# Reshaping a minibinder's interface with RutC

The target was the aminoacrylate peracid reductase RutC from Pseudomonadota.

Target sequence: MNDNTRQHQGRQAIYSGSEYERTYSYARAVALNGHIRLSGTTGYDYVADVLADGAQAQTEQIFRNAGHALGQAGATLRDVVRVRIYIARVEDYDAVMDVYAAAFRGVDPACTTVQAGLFDPAIRVEIDMDAIVDATA

Starting binder sequence: SDVSAELTVEELIALLDEYGIDDEGLLEALAEYEEDDELWVNFVRIGDYYYVFFQAEDGEVEFFRIPVED

Folding the sequences together gives this model.
Amino acid sequence: MNDNTRQHQGRQAIYSGSEYERTYSYARAVALNGHIRLSGTTGYDYVADVLADGAQAQTEQIFRNAGHALGQAGATLRDVVRVRIYIARVEDYDAVMDVYAAAFRGVDPACTTVQAGLFDPAIRVEIDMDAIVDATA
Amino acid sequence: SDVSAELTVEELIALLDEYGIDDEGLLEALAEYEEDDELWVNFVRIGDYYYVFFQAEDGEVEFFRIPVED
């Protein structure tokens, strides 16, 4: 088994080990030329092997998962320039956005937040992100 | 008020002490680091809570939400 990354001409694909990634042909993140694109990420806690309980905890876990994936590409949440937030229930808005605001204070990515149906009723929030690492010389 | 900065663990602990924050889980998480390790820290008040977010250089992220005492 190869590791959780694949390389081709500077393109790095990062995998979390999810069966869905293998089955449906997508990576957790793709990095190329300093641009990192993360797939939609939920609040699944891979250490505890469970979905985090509630919108606040799920949002916190999303950013842990994103930070881990970004770290494999040499980036951090400080490099995020674009965030898209999909919230299953409108009443979860404050819980989700308070975590987002704390995580990205001083980073200020471009951000879209919408209510959207998610495929599993237990999933309260899903987020995708783009990061850019400036290759200074 | 709000802090968004790279701090050493020692500096973050001092900041938390200034605000009287002694949350056991938060201090246990910080005990996993060396005092001079640097973390990207957001310490913000939103509503009735302080949020303490930090990120290590390897991408590890932690969140703590601590009630503001009146």
């Amino acid at each position: 088994m190869n590791d959780n990354t694949r390389q081709h001409q500077g393109r790095q694909a990062i995998y979390s080990g999810s069966e869905y990634e293998r089955t449906y042909s997508y990576a957790r993140a793709v990095a190329l030329n300093g641009h990192i694109r993360l797939s939609g990420t939920t609040g699944y806690d891979y250490v505890a092997d469970v979905l985090a309980d509630g919108a606040q905890a799920q949002t916190e876990q999303i950013f842990r998962n994103a930070g881990h994936a970004l770290g494999q590409a040499g980036a951090t949440l400080r490099d995020v320039v674009r965030v898209r937030i999909y919230i299953a229930r409108v009443e979860d808005y404050d819980a989700v956005m308070d975590v987002y605001a704390a995580a990205f204070r001083g980073v200020d990515p471009a951000c879209t937040t919408v209510q959207a149906g998610l495929f599993d009723p237990a999933i309260r929030v899903e987020i995708d992100m783009d990061a850019i690492v400036d290759a200074t010389a | 008020s709000d802090v968004s900065a790279e701090l050493t663990v020692e500096e973050l602990i001092a900041l938390l002490d200034e605000y009287g924050i002694d949350d056991e889980g938060l201090l246990e998480a910080l005990a996993e680091y060396e005092e001079d390790d640097e973390l990207w820290v957001n310490f913000v008040r939103i509503g009735d809570y302080y949020y303490v977010f930090f990120q290590a250089e390897d991408g590890e992220v932690e969140f703590f939400r601590i009630p503001v005492e009146d």

All structures and effects described here were predicted by computation, and none has been checked by experiment.

## The R105 loop and the neighboring helices

The first variant altered the binder by W40->Q and N42->W, both on strand 2. Its predicted grip on the target was greatly loosened. Binder W40 had rested against target R78, while binder N42 had hydrogen-bonded to the backbone of target A102, A103 and R105, where a helix runs into a loop. The variant could not be placed reliably on the target. A bulky tryptophan probably could not reproduce the bonds of a small amide, although the two substitutions were not separated.

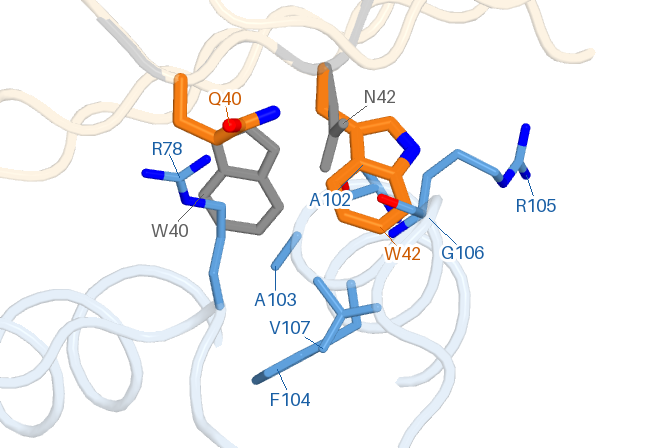
N42->W and W40->Q, laid onto the earlier design's pose near target R78, A102, A103 and R105, with old side chains in gray, new ones in orange and target residues in blue. Dashes in these pictures mark polar contacts in a single prediction; the text follows the consensus of the predictions, so the two can differ.

Combining S4->N, G59->D and F63->I in the starting binder hurt predicted binding. On strand 1, S4 had hydrogen-bonded to the backbone of target R105, whereas N4 only grazed that loop. On strand 4, binder F63 had lain against target E60, F63, V99 and A103, while I63 met target E60 and R64. Binder D59 found no lasting partner. Binder F53 and Q55 also lost contacts with target L77, so the cost may have been spread across the interface.

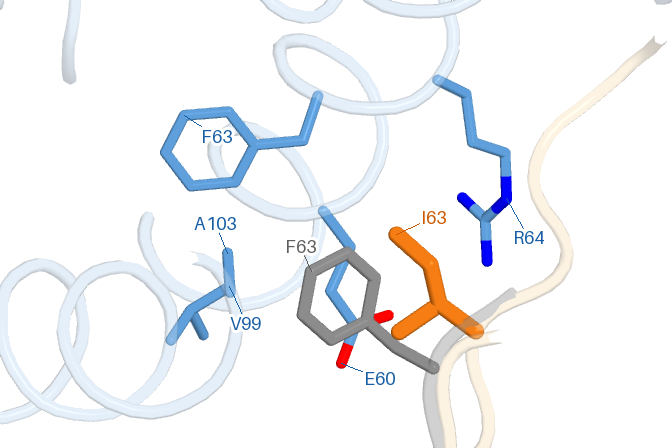
Binder F63->I beside target E60, F63, R64, V99 and A103.

In the model, S4->W, N42->Y and F63->N appeared to leave the binder far worse at binding the target. No dependable complex emerged, leaving only the old contacts to reason from. Aromatic rings replaced both small residues that had bonded to the backbone of target R105, and a polar amide replaced a ring facing a largely hydrophobic patch. Any of these could have spoiled the fit.

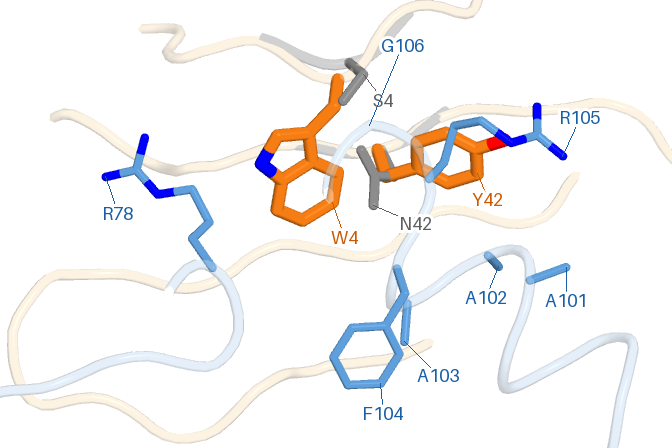
N42->Y and S4->W, laid onto the earlier design's pose near target A102, A103 and R105.

Strand 4 of the binder was next altered by E60->T, E62->A and F63->I, and its modelled grip tightened. Binder position 60 had no stable contact before or after, and A62 gave up a salt bridge with target R64. Binder I63 kept target E60 and F63 but no longer reached V99 or A103, while binder Y51 gained contact with target V99. The smaller side chain may have let the sheet settle differently, but the contacts did not clearly explain the gain. This variant became the working design.

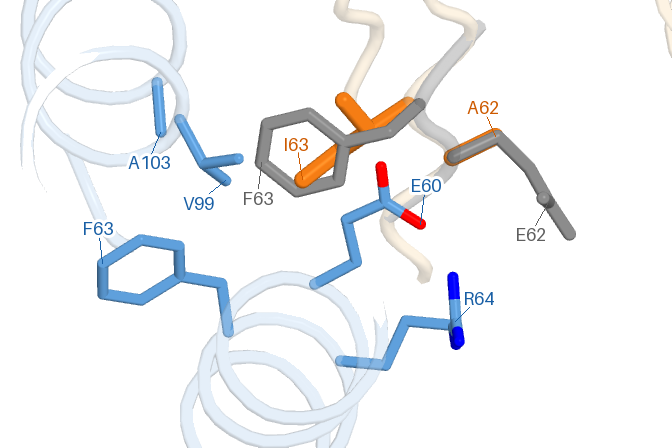
Binder F63->I and E62->A facing target E60, F63, R64, V99 and A103.

The set S4->N, V44->S and I63->F badly hurt predicted binding relative to the new working design. Binder V44 had sat against target A102 and R105, but serine hardly reached R105, and binder I46 and Y51 lost contact with target D98 and V99, respectively. Binder N4 still bonded to the target's loop backbone, and the restored phenylalanine recovered its original contacts. Losing valine's nonpolar surface was one plausible cause, though it was not isolated.

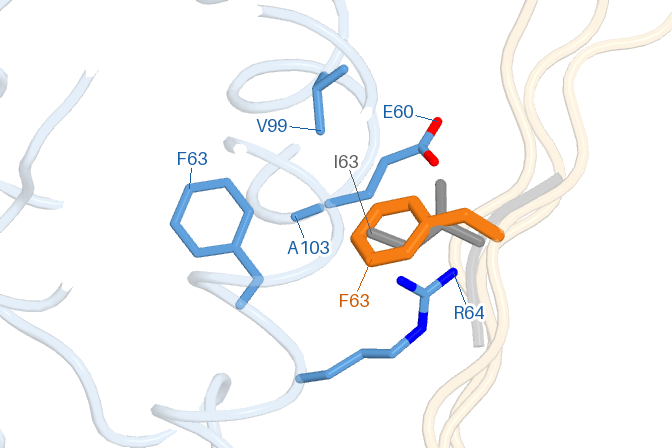
Binder I63->F among target E60, F63, R64, V99 and A103.

## Around target T76, L77 and R78

With S4->D, Q55->Y and R65->H, the binder was computed to be worse at binding the target. Binder D4 formed a salt bridge with target R78, Y55 hydrogen-bonded to that same arginine, and H65 bonded to target Q56 and E60. In exchange, binder position 55 lost its bond to the backbone of target L77, and positions 4 and 42 lost theirs to the backbone of R105. The new bonds, many involving flexible side chains, apparently did not repay the combined disturbance.

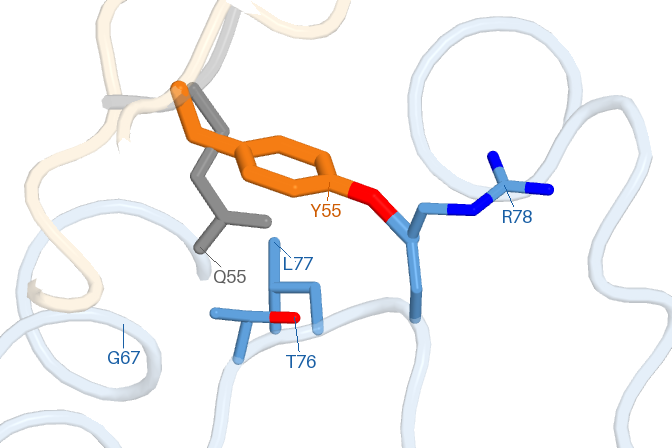
Q55->Y next to target T76, L77 and R78.

Another variant introduced V44->L, F53->P and E57->G. The binder's predicted hold was much weakened, and its position on the target became uncertain. Binder F53, on strand 3, had spanned target L77 and A103, V44 had met target A102 and R105, and E57 had only skimmed target T76. Proline was the likeliest culprit, since it removes the aromatic ring and lacks the backbone NH used in strand pairing, but the larger leucine may also have contributed.

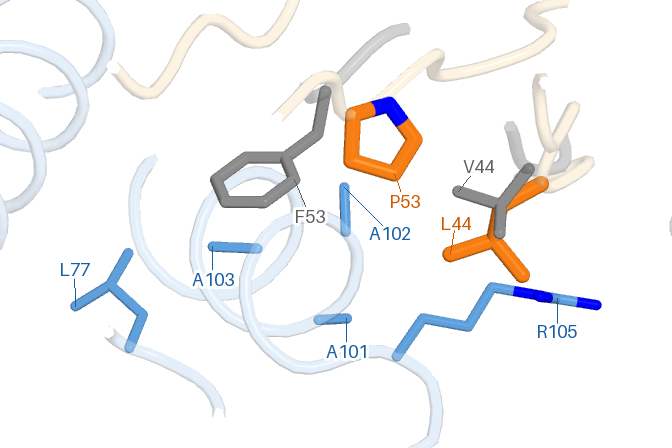
V44->L and F53->P near target L77, A102, A103 and R105.

Together, V3->I, W40->Q and V61->A hurt modelled binding. Binder position 3 stayed out of steady contact, and Q40 still leaned on target R78, though glutamine offers an arginine less flat surface than tryptophan does. Binder V61 had nestled against target F63, R64 and L77, which alanine scarcely reached. Meanwhile, binder I63 gained target V99, A102 and A103. With losses and gains mixed, this variant alone could not show which substitution was costly.

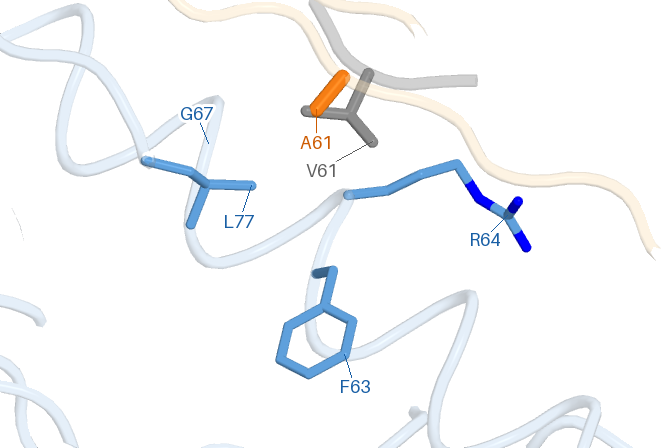
V61->A opposite target F63, R64, G67 and L77.

In the model, E6->D and T60->E appeared to leave the binder no better or worse at binding the target. Neither binder position had held a steady contact before. Now D6 formed a salt bridge with target R78, and binder E60 brushed target H68. Exposed charge pairs often yield little, because water already solvates both partners well. The working design was left unchanged.

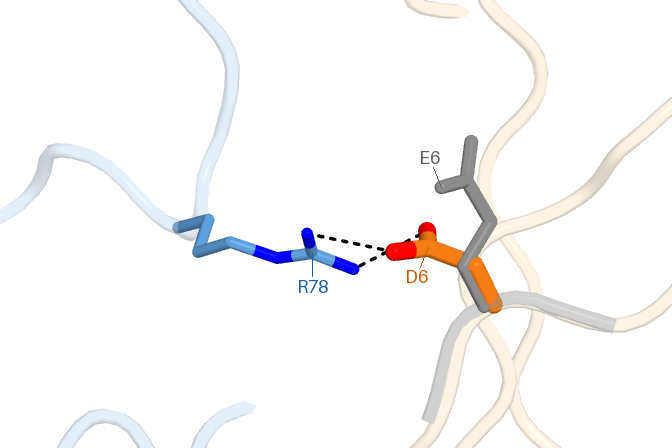
E6->D alongside target R78.

## The stretch from target D98 to R105

The binder was then altered by Y51->M and R65->T, which loosened its predicted grip. Binder M51 retained the tyrosine's contacts with target V99 and A102 and added D98. Binder T65 hydrogen-bonded to target Q56 and E60 but no longer lay against Q56 as arginine had. The contacts gave no clear explanation, although a rigid ring and a long arginine may have covered this surface better than their replacements.

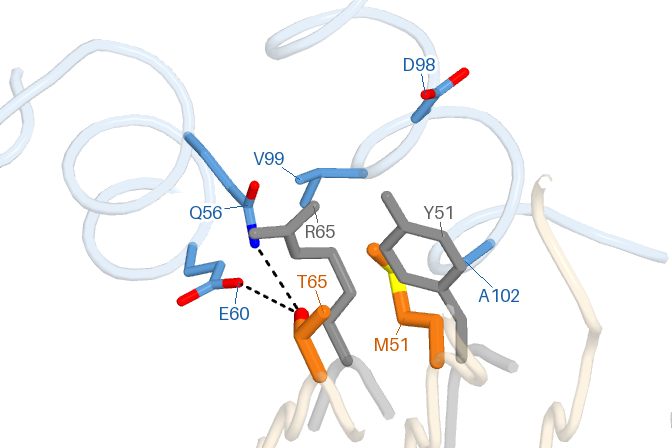
Y51->M and R65->T with target Q56, E60, D98, V99 and A102.

The substitutions S4->L, N42->T and D58->S sharply reduced computed binding. Binder L4 still touched target R105 but could not hydrogen-bond through its side chain, and binder position 58 remained at the fringe, near target G71. Binder T42 lost the asparagine's bonds to the backbone of target A102, A103 and R105. This suggested that polarity alone was insufficient there: threonine is shorter and lacks the amide's arrangement of donor and acceptor.

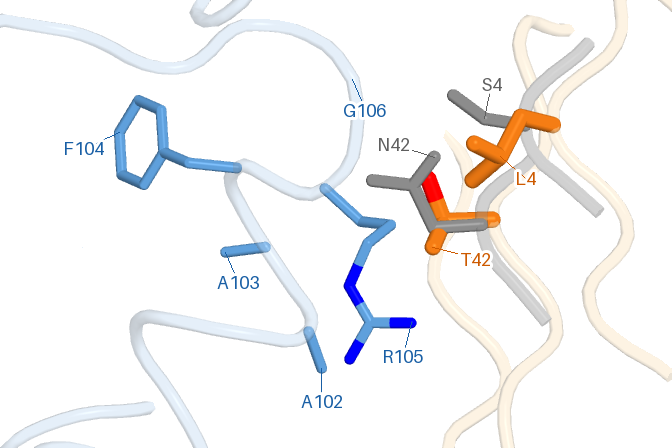
N42->T and S4->L by target A102, A103, R105 and G106.

A variant carrying S4->T, N42->E and I63->M was predicted to be far worse at binding the target. It gave no trustworthy bound arrangement. Glutamate cannot donate hydrogen bonds as binder N42 could, and its charge would suit the backbone carbonyls at a helix end poorly. Every replacement of N42 had accompanied a large loss, which pointed to an anchoring role, even though other substitutions always came with it.

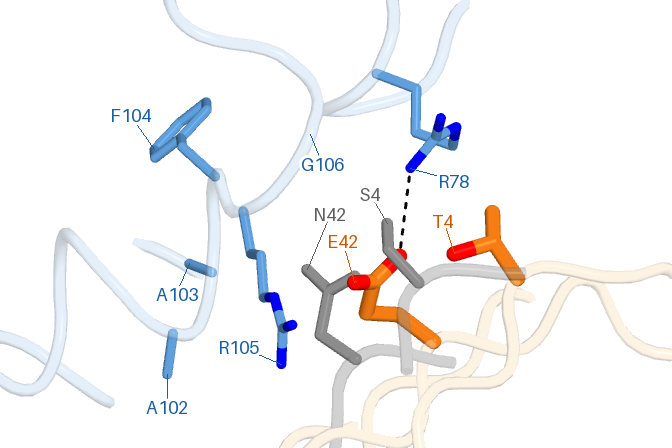
N42->E and S4->T near target R78, A102, A103 and R105.

## The surface under binder strands 3 and 4

The binder was altered by T60->E and V61->A, and its predicted grip was thereby tightened. Binder E60 now lay against target H68 and hydrogen-bonded to it. Binder A61 drew back from target F63, R64 and L77, while I63 again gained target V99, A102 and A103. Binder S4 lost its bond to the backbone of target R105, which was evidently dispensable here.

Each substitution had appeared before, with other partners and without benefit. Shrinking position 61 may have let the strand sit so that the glutamate could engage H68, or the earlier partners may have masked a gain. This variant became the working design.

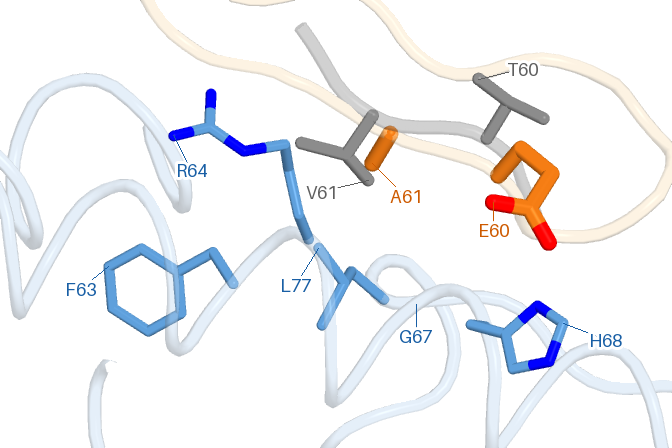
V61->A and T60->E facing target F63, R64, H68 and L77.

Adding G25->D, Q55->V and D58->N helped predicted binding. Binder V55 stayed against target T76 but gave up the glutamine's hydrogen bonds to T76 and the L77 backbone. Binder D25, on helix 2, had no steady target contact, N58 remained marginal beside target G71, and binder D2 gained packing against target R105. Valine's preference for strands may have steadied the sheet, but the contacts did not account for the improvement. All three substitutions were carried into the working design.

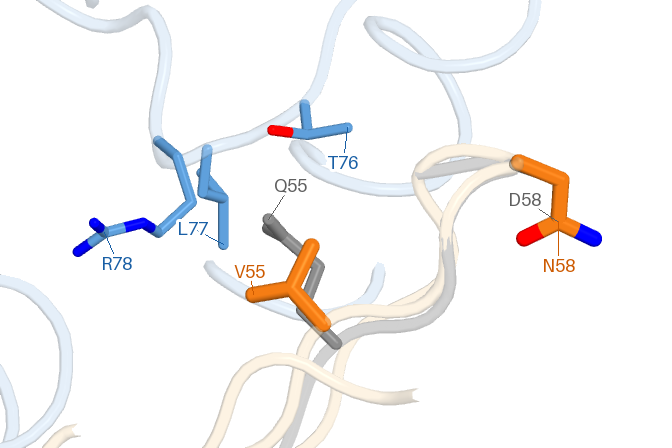
Q55->V and D58->N with target T76, L77 and R78.

In the model, F43->I, F53->Y and F64->S appeared to leave the binder much worse at binding the target. Binder Y53 retained target L77 and A103, V55 gained target R78, and I63 lost target A102. Binder F43 and F64 had made only glancing contact with the target, so replacing them may instead have weakened the binder's own core. Placing tyrosine's hydroxyl in a nonpolar patch was another possible cost.

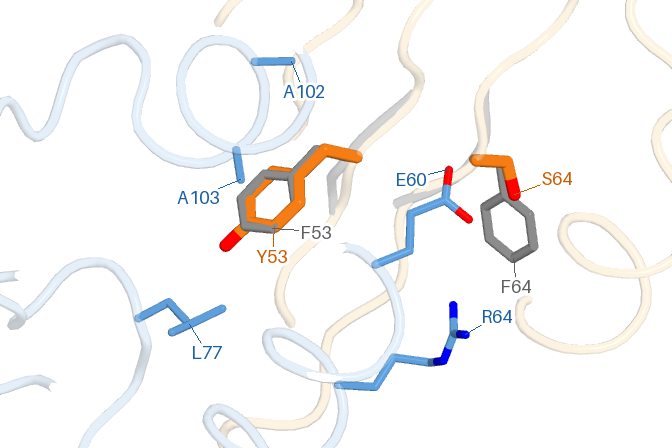
F53->Y and F64->S near target E60, R64, L77 and A103.

The pair W40->Y and I63->F greatly loosened the binder's computed grip. Binder Y40 still met target R78, and binder F63 kept target E60, V99 and A102 but not A103. Around target R105, binder S4 and N42 regained contacts while D2 lost its packing, and binder Y51 parted from target V99. That Y51 contact had vanished both times phenylalanine returned, hinting that the ring shifted the sheet, although the smaller aromatic at position 40 could have shared the blame.

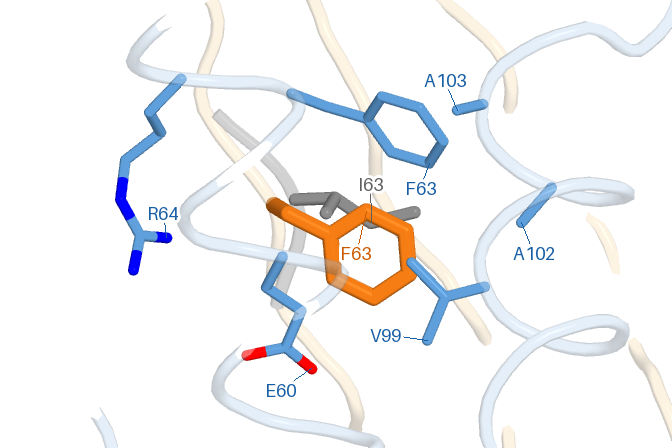
Binder I63->F beside target E60, V99, A102 and A103.

The A62->D and R65->F substitutions strongly hurt predicted binding. Binder D62 made a salt bridge with target R64, and F65 lay against target Q56 and E60, but the hydrogen bond from binder position 65's backbone to target E60 disappeared. Binder I63 lost target V99 and A102 and Y51 lost target D98, while I46 gained target A102. The new charge pair apparently could not offset the disturbed packing and a nonpolar ring in polar surroundings.

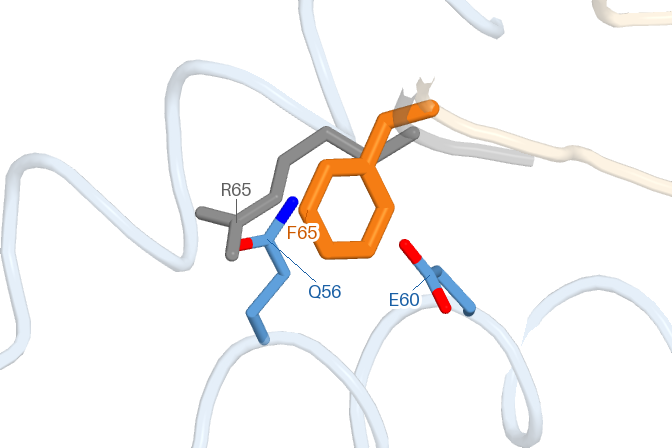
R65->F against target Q56 and E60.

## The interface as a whole

The best design overall differed from the start by G25->D, Q55->V, D58->N, V61->A, E62->A and F63->I, with binder position 60 back at its original glutamate. It was predicted to bind far better than the starting binder, and its interface was modelled with confidence.

Final binder sequence: SDVSAELTVEELIALLDEYGIDDEDLLEALAEYEEDDELWVNFVRIGDYYYVFFVAENGEAAIFRIPVED

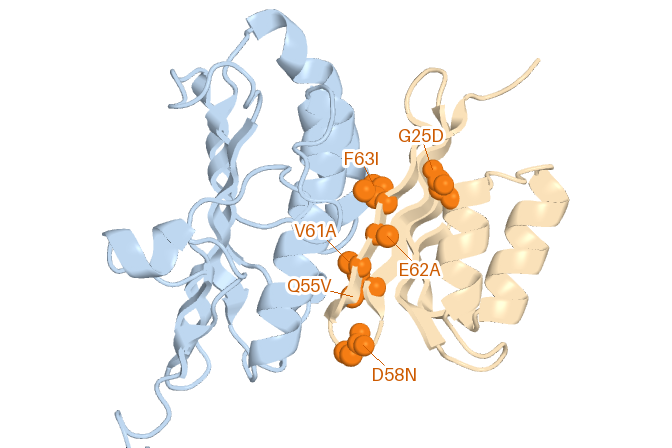
The whole final complex, with the target in pale blue, the binder in pale orange and the side chains that differ from the start as orange spheres.

Against this target, the predictions favored a sheet with a polar anchor and a largely nonpolar face. The anchor was an asparagine at binder position 42, bonded to the backbone of target A102, A103 and R105. Beside it, aliphatic V44, I46 and I63 and aromatic Y51 and F53 covered target L77 and the helix from D98 to A103. Compact residues were favored in combination: valine at binder position 55, alanines at 61 and 62, and isoleucine over phenylalanine at 63. At the rim, the favored pairings were binder D2 with target R105, binder W40 with target R78, binder E60 with target H68, and binder R65 with target Q56 and E60.

The predictions disfavored variants that replaced binder N42, W40 or R65, put serine at 44 or proline at 53, or changed phenylalanines 43, 53 and 64 together. Variants that added salt bridges to target R64 or R78 brought no predicted gain. Because the substitutions always came in groups, these preferences are best applied as combinations that preserve the backbone anchor and the nonpolar packing beside it.